Side-chain swaps in a minibinder against Arabidopsis ARF D1A

The target is ADP-ribosylation factor D1A of Arabidopsis, a member of the ARF family of small GTP-binding proteins. Its site is a largely hydrophobic surface formed by helices, strands and adjoining loops, which an 84-residue minibinder meets mainly with its first and fourth helices.

Target sequence: MGTTLGKPFAGFFHQEEARIVLFGLGGTGKSSIMHKFKTGETLTTTMPTVGLNVESVKYKDSNLCFWEMGGQQCYMWFPLWKHWFQEIAGLVLVVDSTGRDQIEETKDFLNVVIDEIQGSVPDNAPVLVYGNKHEVPGAMSASEISNKLDLTSLRKKNWQRNWHVQSSCAFSGDGLHEGLDWLLKNAERM

Starting binder: QFSPHDYMLQLAAFIIIIALHSGLLSKEEVEKLRESLEKLMAETEGNDDAEELGALIQKIVDEIFPEAKDFVEEMIKDTLEYLQ

Backbone model:
């Protein structure tokens, strides 16, 4: 039997590299979070014209490839989303914990992403939510973010994968390792 | 809001990302691929013939990044189908 099909998307990446898609509204601290995980060996690829930033980092005993999607340009990737989300290790949504006025927009964005990728994402890919800027007085707690995003309703959409909301501060690094450790513990390696 | 040329520019960017992170091409080969694709997209600005653009992209991939030939063909088909 010969296959005439091309190499799957995941086959173009280093065998031990876990690919993580990171998304969220502008100004939530996505780049600051990525900066905290950079080392001298980090490979960074920025494509500002299409709003994409890709970083390969070494984290503890794992090699990770973060794919950061920028703002409204993420919808241009619709034709290729089945390739993007195939065999990913997990999803990371970054939320500004001070942004009560933006949380409904974030919820809408999350629901669009979930609806579009449901069939492409591995059945057990976890969803990590960073509640960033948690140190600011009056910031939403992880519980408040979970409630306002209505994360429990994902079960009604047949989303059976685990999720976790982690309060974080990208400037101090608080919560970042705890969140990523949770994500990797819950990820299925492909 | 986005033209067919915009979607092909996005596809070209995706191919460059694959080349950069795959380890299948040398740094010099990745740079040649990037330069060829960026030149193509710049020279075809305003050309919204997605089938022609896809064929030109495929030709560059076939010459510089043959390991991705079949995958890029699939991506072009997916993009053309979306544009229909």
């Amino acid at each position: 039997m010969g296959t005439t099909l091309g190499k799957p998307f995941a086959g173009f990446f280093h065998q031990e590299e876990a690919r993580i898609v990171l998304f969220g509204l502008g100004g939530t601290g996505k780049s600051s979070i990525m900066h905290k995980f950079k080392t001298g060996e980090t490979l960074t690829t920025t494509m500002p014209t299409v709003g994409l930033n890709v970083e390969s980092v070494k984290y503890k005993d794992s090699n990770l490839c973060f794919w950061e999607m920028g703002g409204q340009q993420c919808y241009m990737w619709f034709p290729l989303w089945k390739h993007w989300f195939q065999e990913i290790a997990g999803l990371v949504l970054v939320v500004d914990s001070t942004g009560r006025d933006q949380i409904e927009e974030t919820k809408d964005f999350l629901n669009v992403v979930i609806d579009e990728i449901q069939g492409s994402v591995p059945d057990n890919a976890p969803v990590l939510v960073y509640g960033n800027k948690h140190e600011v007085p009056g910031a939403m707690s992880a519980s408040e973010i979970s409630n306002k995003l209505d994360l429990t309703s994902l079960r009604k959409k047949n989303w059976q994968r685990n999720w976790h909301v982690q309060s974080s501060c990208a400037f101090s690094g608080d919560g970042l390792h705890e969140g990523l450790d949770w994500l990797l513990k819950n990820a299925e390696r492909m | 809001q986005f033209s067919p040329h915009d979607y092909m520019l996005q596809l070209a960017a995706f191919i460059i990302i694959i080349a950069l992170h795959s380890g299948l091409l040398s740094k010099e080969e990745v740079e040649k691929l990037r330069e060829s694709l960026e030149k193509l997209m710049a020279e075809t600005e305003g050309n919204d013939d997605a089938e022609e653009l896809g064929a030109l992209i495929q030709k560059i991939v076939d010459e510089i990044f043959p390991e991705a030939k079949d995958f890029v063909e699939e991506m072009i088909k997916d993009t053309l189908e979306y544009l229909q």

All structures and binding changes described here are computed, not measured. Each mutant carries two swaps in the binder and is compared with the running best, initially the starting design.

1. The first mutant combines L9M and D70H. Binder L9 rests against target T49, while D70 grazes target T4 and G6. The prediction is essentially no change in affinity, and the starting design stays. M9 only brushes target V50, and H70 lies against target L5 and G6. A contact lost may offset contacts gained, or both positions may be too peripheral to matter much.

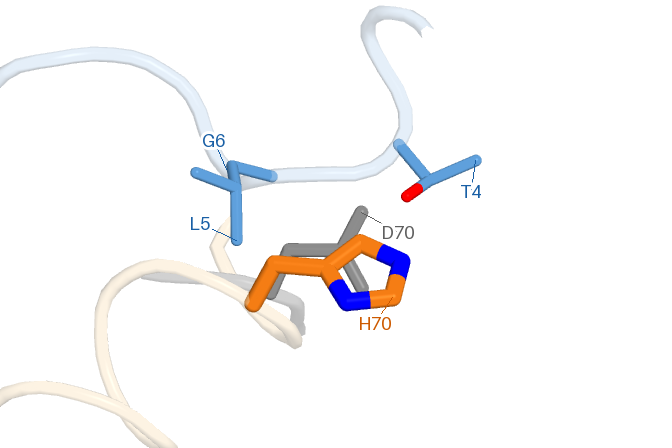
Binder swap D70H near target T4, L5 and G6, with the old side chain gray, the new one orange and target residues blue. Only one of the repeated predictions is pictured each time, with dashes for its possible hydrogen bonds; a bond that most other predictions lack is treated as absent in the text.

2. Next come L24V and F71H. Binder L24 touches target F12, and F71 meets target F9, F12 and H83. Predicted binding holds steady versus the running best, which is retained. The shorter V24 scarcely reaches F12. H71 keeps F9 and F12, but both it and binder E74 lose H83, suggesting that those particular contacts are dispensable.

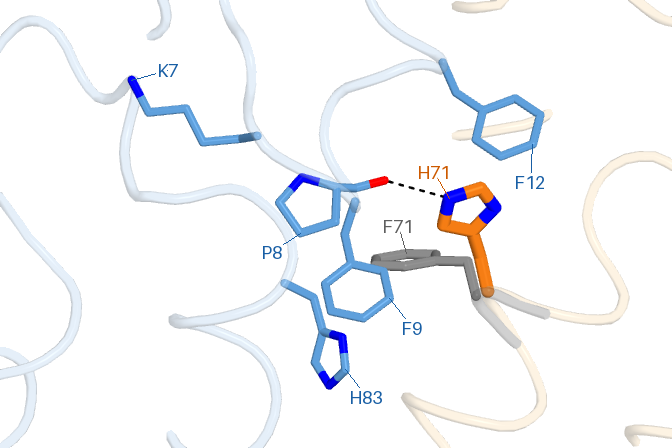
Binder swap F71H with target K7, P8, F9, F12 and H83.

3. F71Y and Y82F add a hydroxyl to one ring and remove it from another. Binder F71 contacts target F9, F12 and H83, and Y82 contacts target F78 and P79. The pair leaves the binder's modelled hold about as it was, and neither swap is kept. Both rings retain their partners, and Y71 adds a hydrogen bond to H83 with no evident benefit. At position 82 the hydroxyl appears unnecessary.

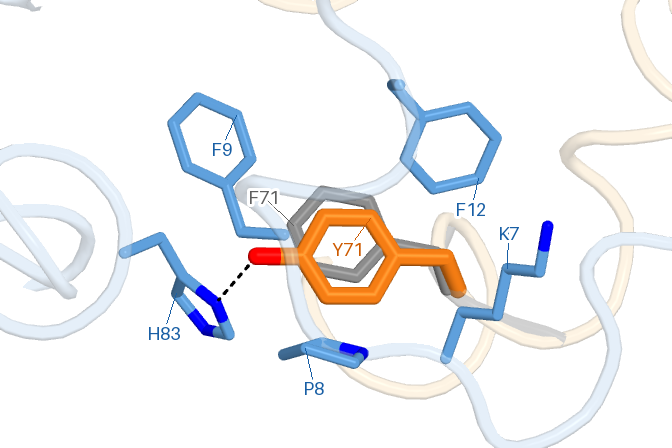
Binder swap F71Y with target K7, P8, F9, F12 and H83.

4. The binder receives F14R and M75F. Its F14 sits among target F9, W67, W77, L80, H83 and W84, and M75 touches target L80 and H83. The predicted outcome is a steep decline, and the mutant is dropped. It cannot be placed reliably on the target, so its contacts are unknown. Burying a charge in a hydrophobic pocket is a likely cost, though the rigid ring at 75 may also interfere.

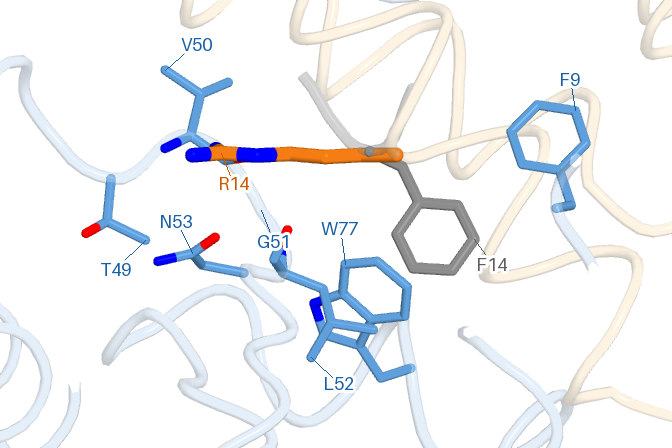
Binder swap F14R with target F9, T49, V50, G51, L52, N53 and W77.

5. This mutant carries Q10N and L11K. Binder Q10 lies against target M76 and W77 and hydrogen-bonds to the M76 backbone, while L11 touches target L80. A loss in affinity is predicted, so the starting design remains. The bound arrangement is too uncertain to interpret. Lysine is plausibly a poor partner for L80, and the shorter asparagine may miss the backbone.

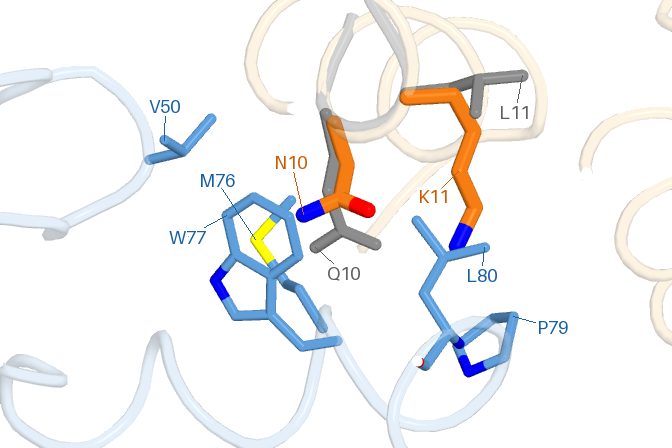
Binder swaps Q10N and L11K, laid onto the earlier design's pose, with target V50, M76, W77, P79 and L80.

6. Q10P and F71L replace the binder glutamine bonded to target M76 and the ring beside target F9, F12 and H83. Predicted binding improves, and this mutant becomes the running best. P10 gives up the hydrogen bond but touches target V50, M76 and W77, while L71 trades H83 for target P8. Binder L9 gains M76, and H21 loses target V54. Compact nonpolar side chains may fit these greasy surfaces better, although neither swap can be credited alone.

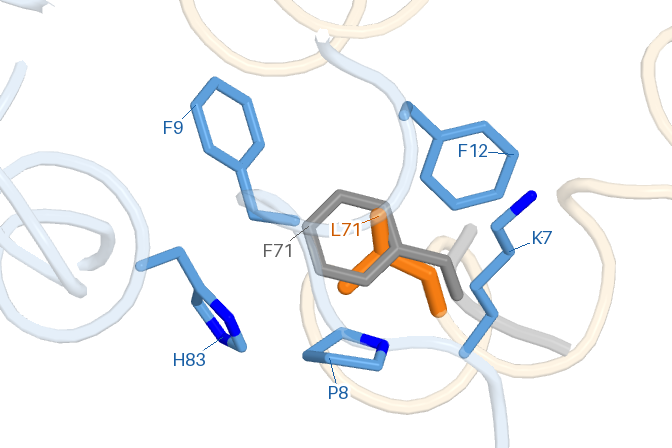
Binder swap F71L with target K7, P8, F9, F12 and H83.

7. P10Q restores glutamine where proline touches target V50, M76 and W77. It comes with D78E, at a binder aspartate that forms a salt bridge with target K82 and a hydrogen bond to H83. The modelled hold is looser, and both swaps are discarded. Q10 now meets target W77 and hydrogen-bonds to W81, while E78 keeps H83 but loses the salt bridge. Binder Y7 also leaves target P79, and L9 leaves M76. Either the broken ion pair or this rearrangement could be responsible.

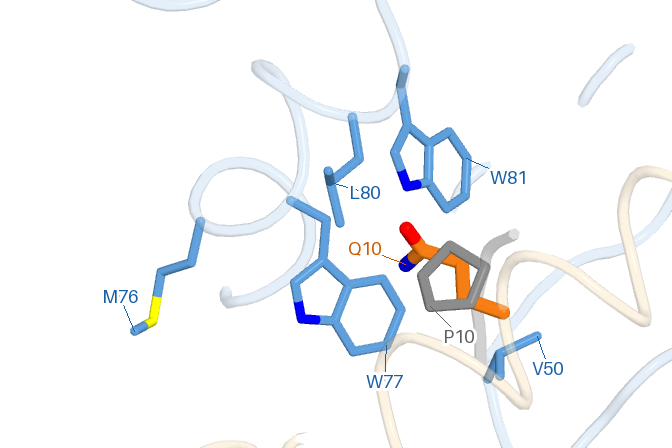
Binder swap P10Q with target V50, M76, W77, L80 and W81.

8. Two changes are made to the binder, H21R and T79I. At this stage H21 touches target F13, and T79 touches target P79. The computed outcome is an improvement, and both are carried forward. R21 reaches target F13 and V54 and hydrogen-bonds to S56, while I79 covers target P79 and L80. Binder M75 gains target F9, and L20 loses T45. Arginine offers a nonpolar stem with a polar tip, and isoleucine adds hydrophobic surface, so either or both may help.

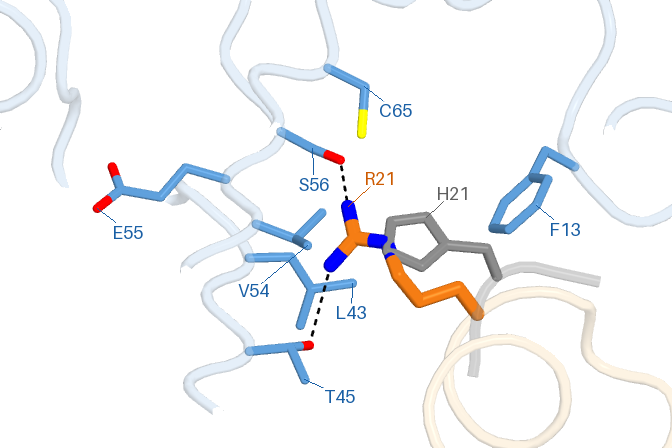
Binder swap H21R with target F13, L43, T45, V54, E55, S56 and C65.

9. F2M and I17L alter binder residues that touch target Y75 and M76, and target F13, M47, L52 and W67, respectively. Against the target, this mutant shows a predicted loss in affinity and is set aside. M2 keeps the same partners, whereas L17 exchanges M47 and L52 for V54. The branching of isoleucine may fit this spot better, though losing the ring at position 2 could also count.

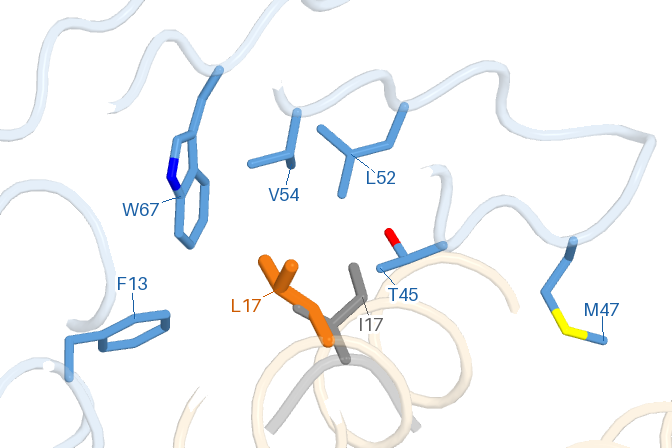
Binder swap I17L with target F13, T45, M47, L52, V54 and W67.

10. The next pair is P10A and M75L. Binder P10 contacts target V50, M76 and W77, and M75 contacts target F9, L80 and H83. Predicted binding deteriorates sharply, and the running best stands. A10 loses V50 and L75 loses F9. Binder L9 moves from M76 to target T49 and V50, A13 gains V50, and I17 leaves target F13. These modest shifts do not readily explain so large a drop.

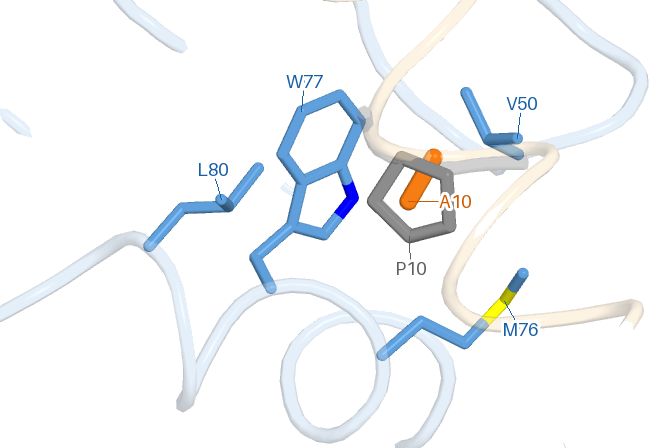
Binder swap P10A with target V50, M76, W77 and L80.

11. P10G removes the binder ring lying against target V50, M76 and W77, and D70A trims an aspartate that skims target L5 and G6. The pair leaves the predicted hold tighter, giving a new running best. G10 and A70 make only glancing contacts. However, binder A13 gains V50 and R21 adds a hydrogen bond to the target L43 backbone, while I17 loses target F13 and M75 loses F9. Glycine may let the helix settle differently, or removing the charge at 70 may help. Since the alanine mutant fared badly, small size at 10 is not a sufficient explanation.

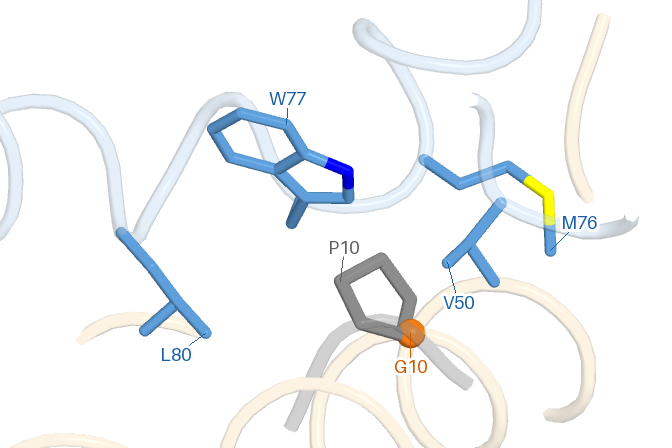
Binder swap P10G with target V50, M76, W77 and L80.

12. The binder now takes R21T and A68F. Its R21 lies along target F13, L43 and V54 and hydrogen-bonds to T45, S56 and the L43 backbone, while A68 touches target F12. The predicted result is a decline, and neither swap is kept. T21 touches only target W67, and F68 finds no new partner. Threonine is probably too short to replace arginine's network.

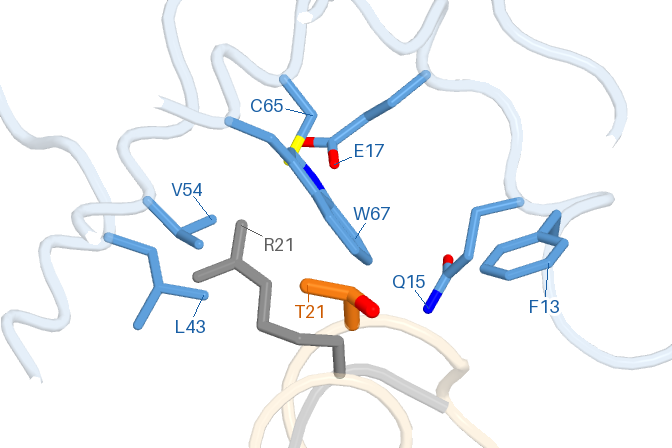
Binder swap R21T with target F13, Q15, E17, L43, V54, C65 and W67.

13. F14W and S22R enlarge two binder residues. F14 is enclosed by target F9, W77, L80 and W84, and S22 touches target F12. The prediction is a large loss in affinity, and the mutant is rejected. No trustworthy complex emerges. Tryptophan may overfill the pocket, or arginine may crowd F12.

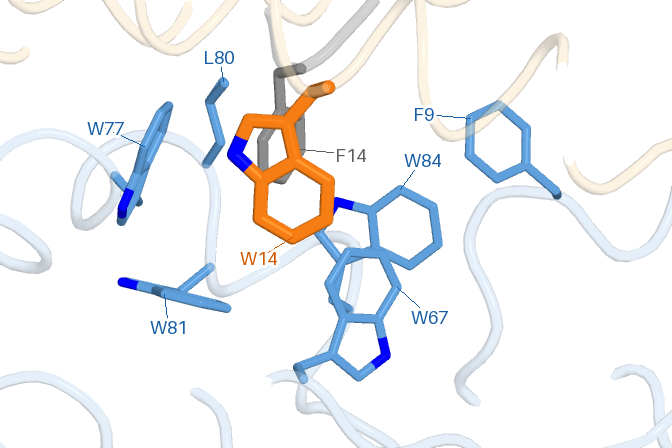
Binder swap F14W with target F9, W67, W77, L80, W81 and W84.

14. In R34F and Y82E, the first swap affects a residue of the binder's second helix that just reaches target M47, and the second a ring against target F78 and P79. Computed binding deteriorates greatly, leaving the running best in place. F34 remains marginal, while E82 loses F78. Since phenylalanine was tolerated at 82, replacing the ring with a charge is the likelier cause, though an effect of F34 on the fold is possible.

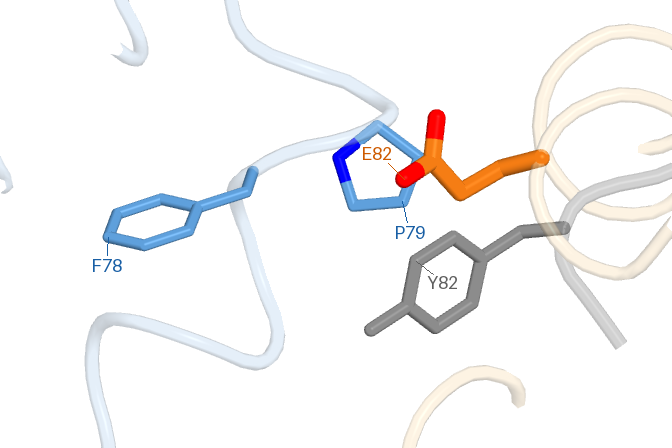
Binder swap Y82E with target F78 and P79.

15. L24F and L71Y put rings in place of binder leucines, both touching target F12 and the latter also F9. They leave the modelled hold looser and are not retained. F24 adds target T4. Y71 adds target P8 and H83, with hydrogen bonds to H83 and the F9 backbone. More contacts thus need not mean better predicted binding. Tyrosine was neutral in mutant 3, but there it replaced phenylalanine, so leucine may simply be preferable, or F24 may be at fault.

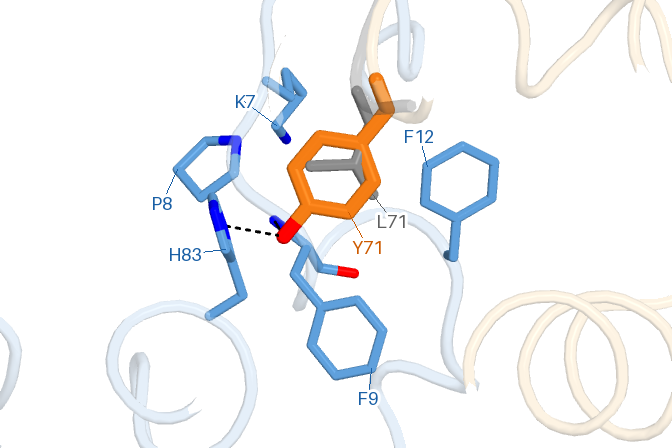
Binder swap L71Y with target K7, P8, F9, F12 and H83.

16. The changes here are R21L and L71E. Binder R21 hydrogen-bonds to target L43, T45 and S56, and L71 rests on target F9 and F12. The predicted outcome is a severe decline, and the running best is unchanged. L21 touches target F13, T45, V54 and W67 but its side chain cannot hydrogen-bond. E71 loses F9 and brings a charge against target P8 and F12. Both mismatches plausibly contribute.

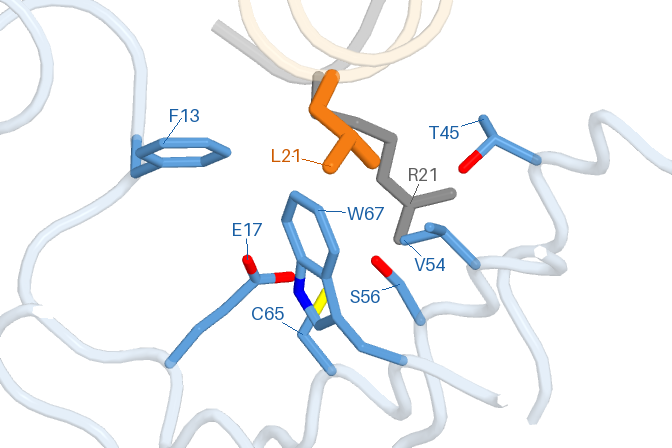
Binder swap R21L with target F13, E17, T45, V54, S56, C65 and W67.

17. R21M and E67P replace the binder arginine bonded to target L43, T45 and S56, and a glutamate at the fringe of target F12. A large loss in affinity is predicted, and the mutant is discarded. M21 touches target F13, V54 and C65 without the hydrogen bonds, suggesting that length alone cannot stand in for arginine. P67 stays peripheral but could distort the fourth helix. Binder L9 also shifts from target M76 to V50, which A13 loses.

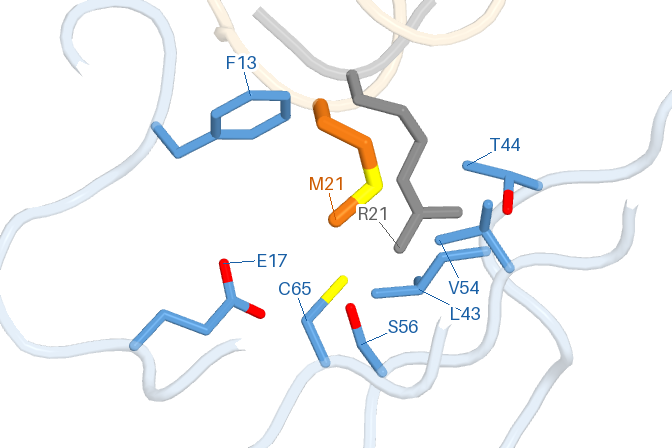
Binder swap R21M with target F13, E17, L43, T44, V54, S56 and C65.

The overall best is mutant 11, which differs from the start by Q10G, H21R, D70A, F71L and T79I. It is predicted to bind far better than the starting design, and its interface is modelled with confidence.

Final binder: QFSPHDYMLGLAAFIIIIALRSGLLSKEEVEKLRESLEKLMAETEGNDDAEELGALIQKIVDEIFPEAKALVEEMIKDILEYLQ

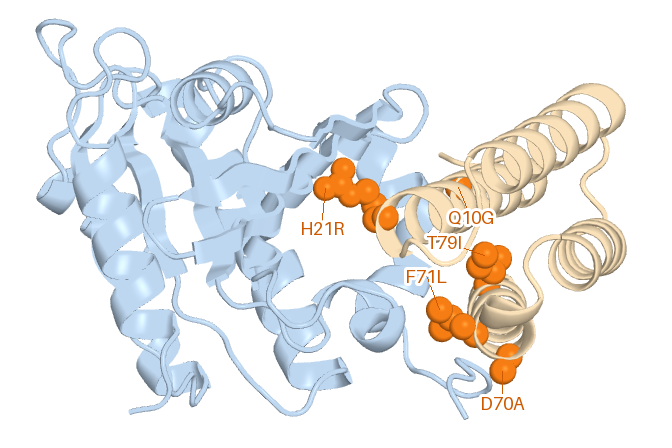
The whole final complex, with the target pale blue, the binder pale orange and the side chains that differ from the start as orange spheres.

Because the swaps come in pairs, the preferences at single positions are inferences. On the binder's first helix, the predictions favor phenylalanine at 14, in the pocket of target F9, W77, L80 and W84, and isoleucine at 17, against target M47, L52 and W67. They favor arginine at 21, with its stem against nonpolar residues and its tip bonding to the target's strands. Position 10 does best in designs with glycine or proline.

On the fourth helix, the predictions favor leucine at 71 against target F9 and F12, methionine at 75 and isoleucine at 79 beside target L80, aspartate at 78 paired with target K82, and an aromatic ring at 82 against target F78 and P79. They argue against charges at binder positions 11, 14, 71 and 82, extra bulk at 14 or 22, and short or purely nonpolar side chains at 21.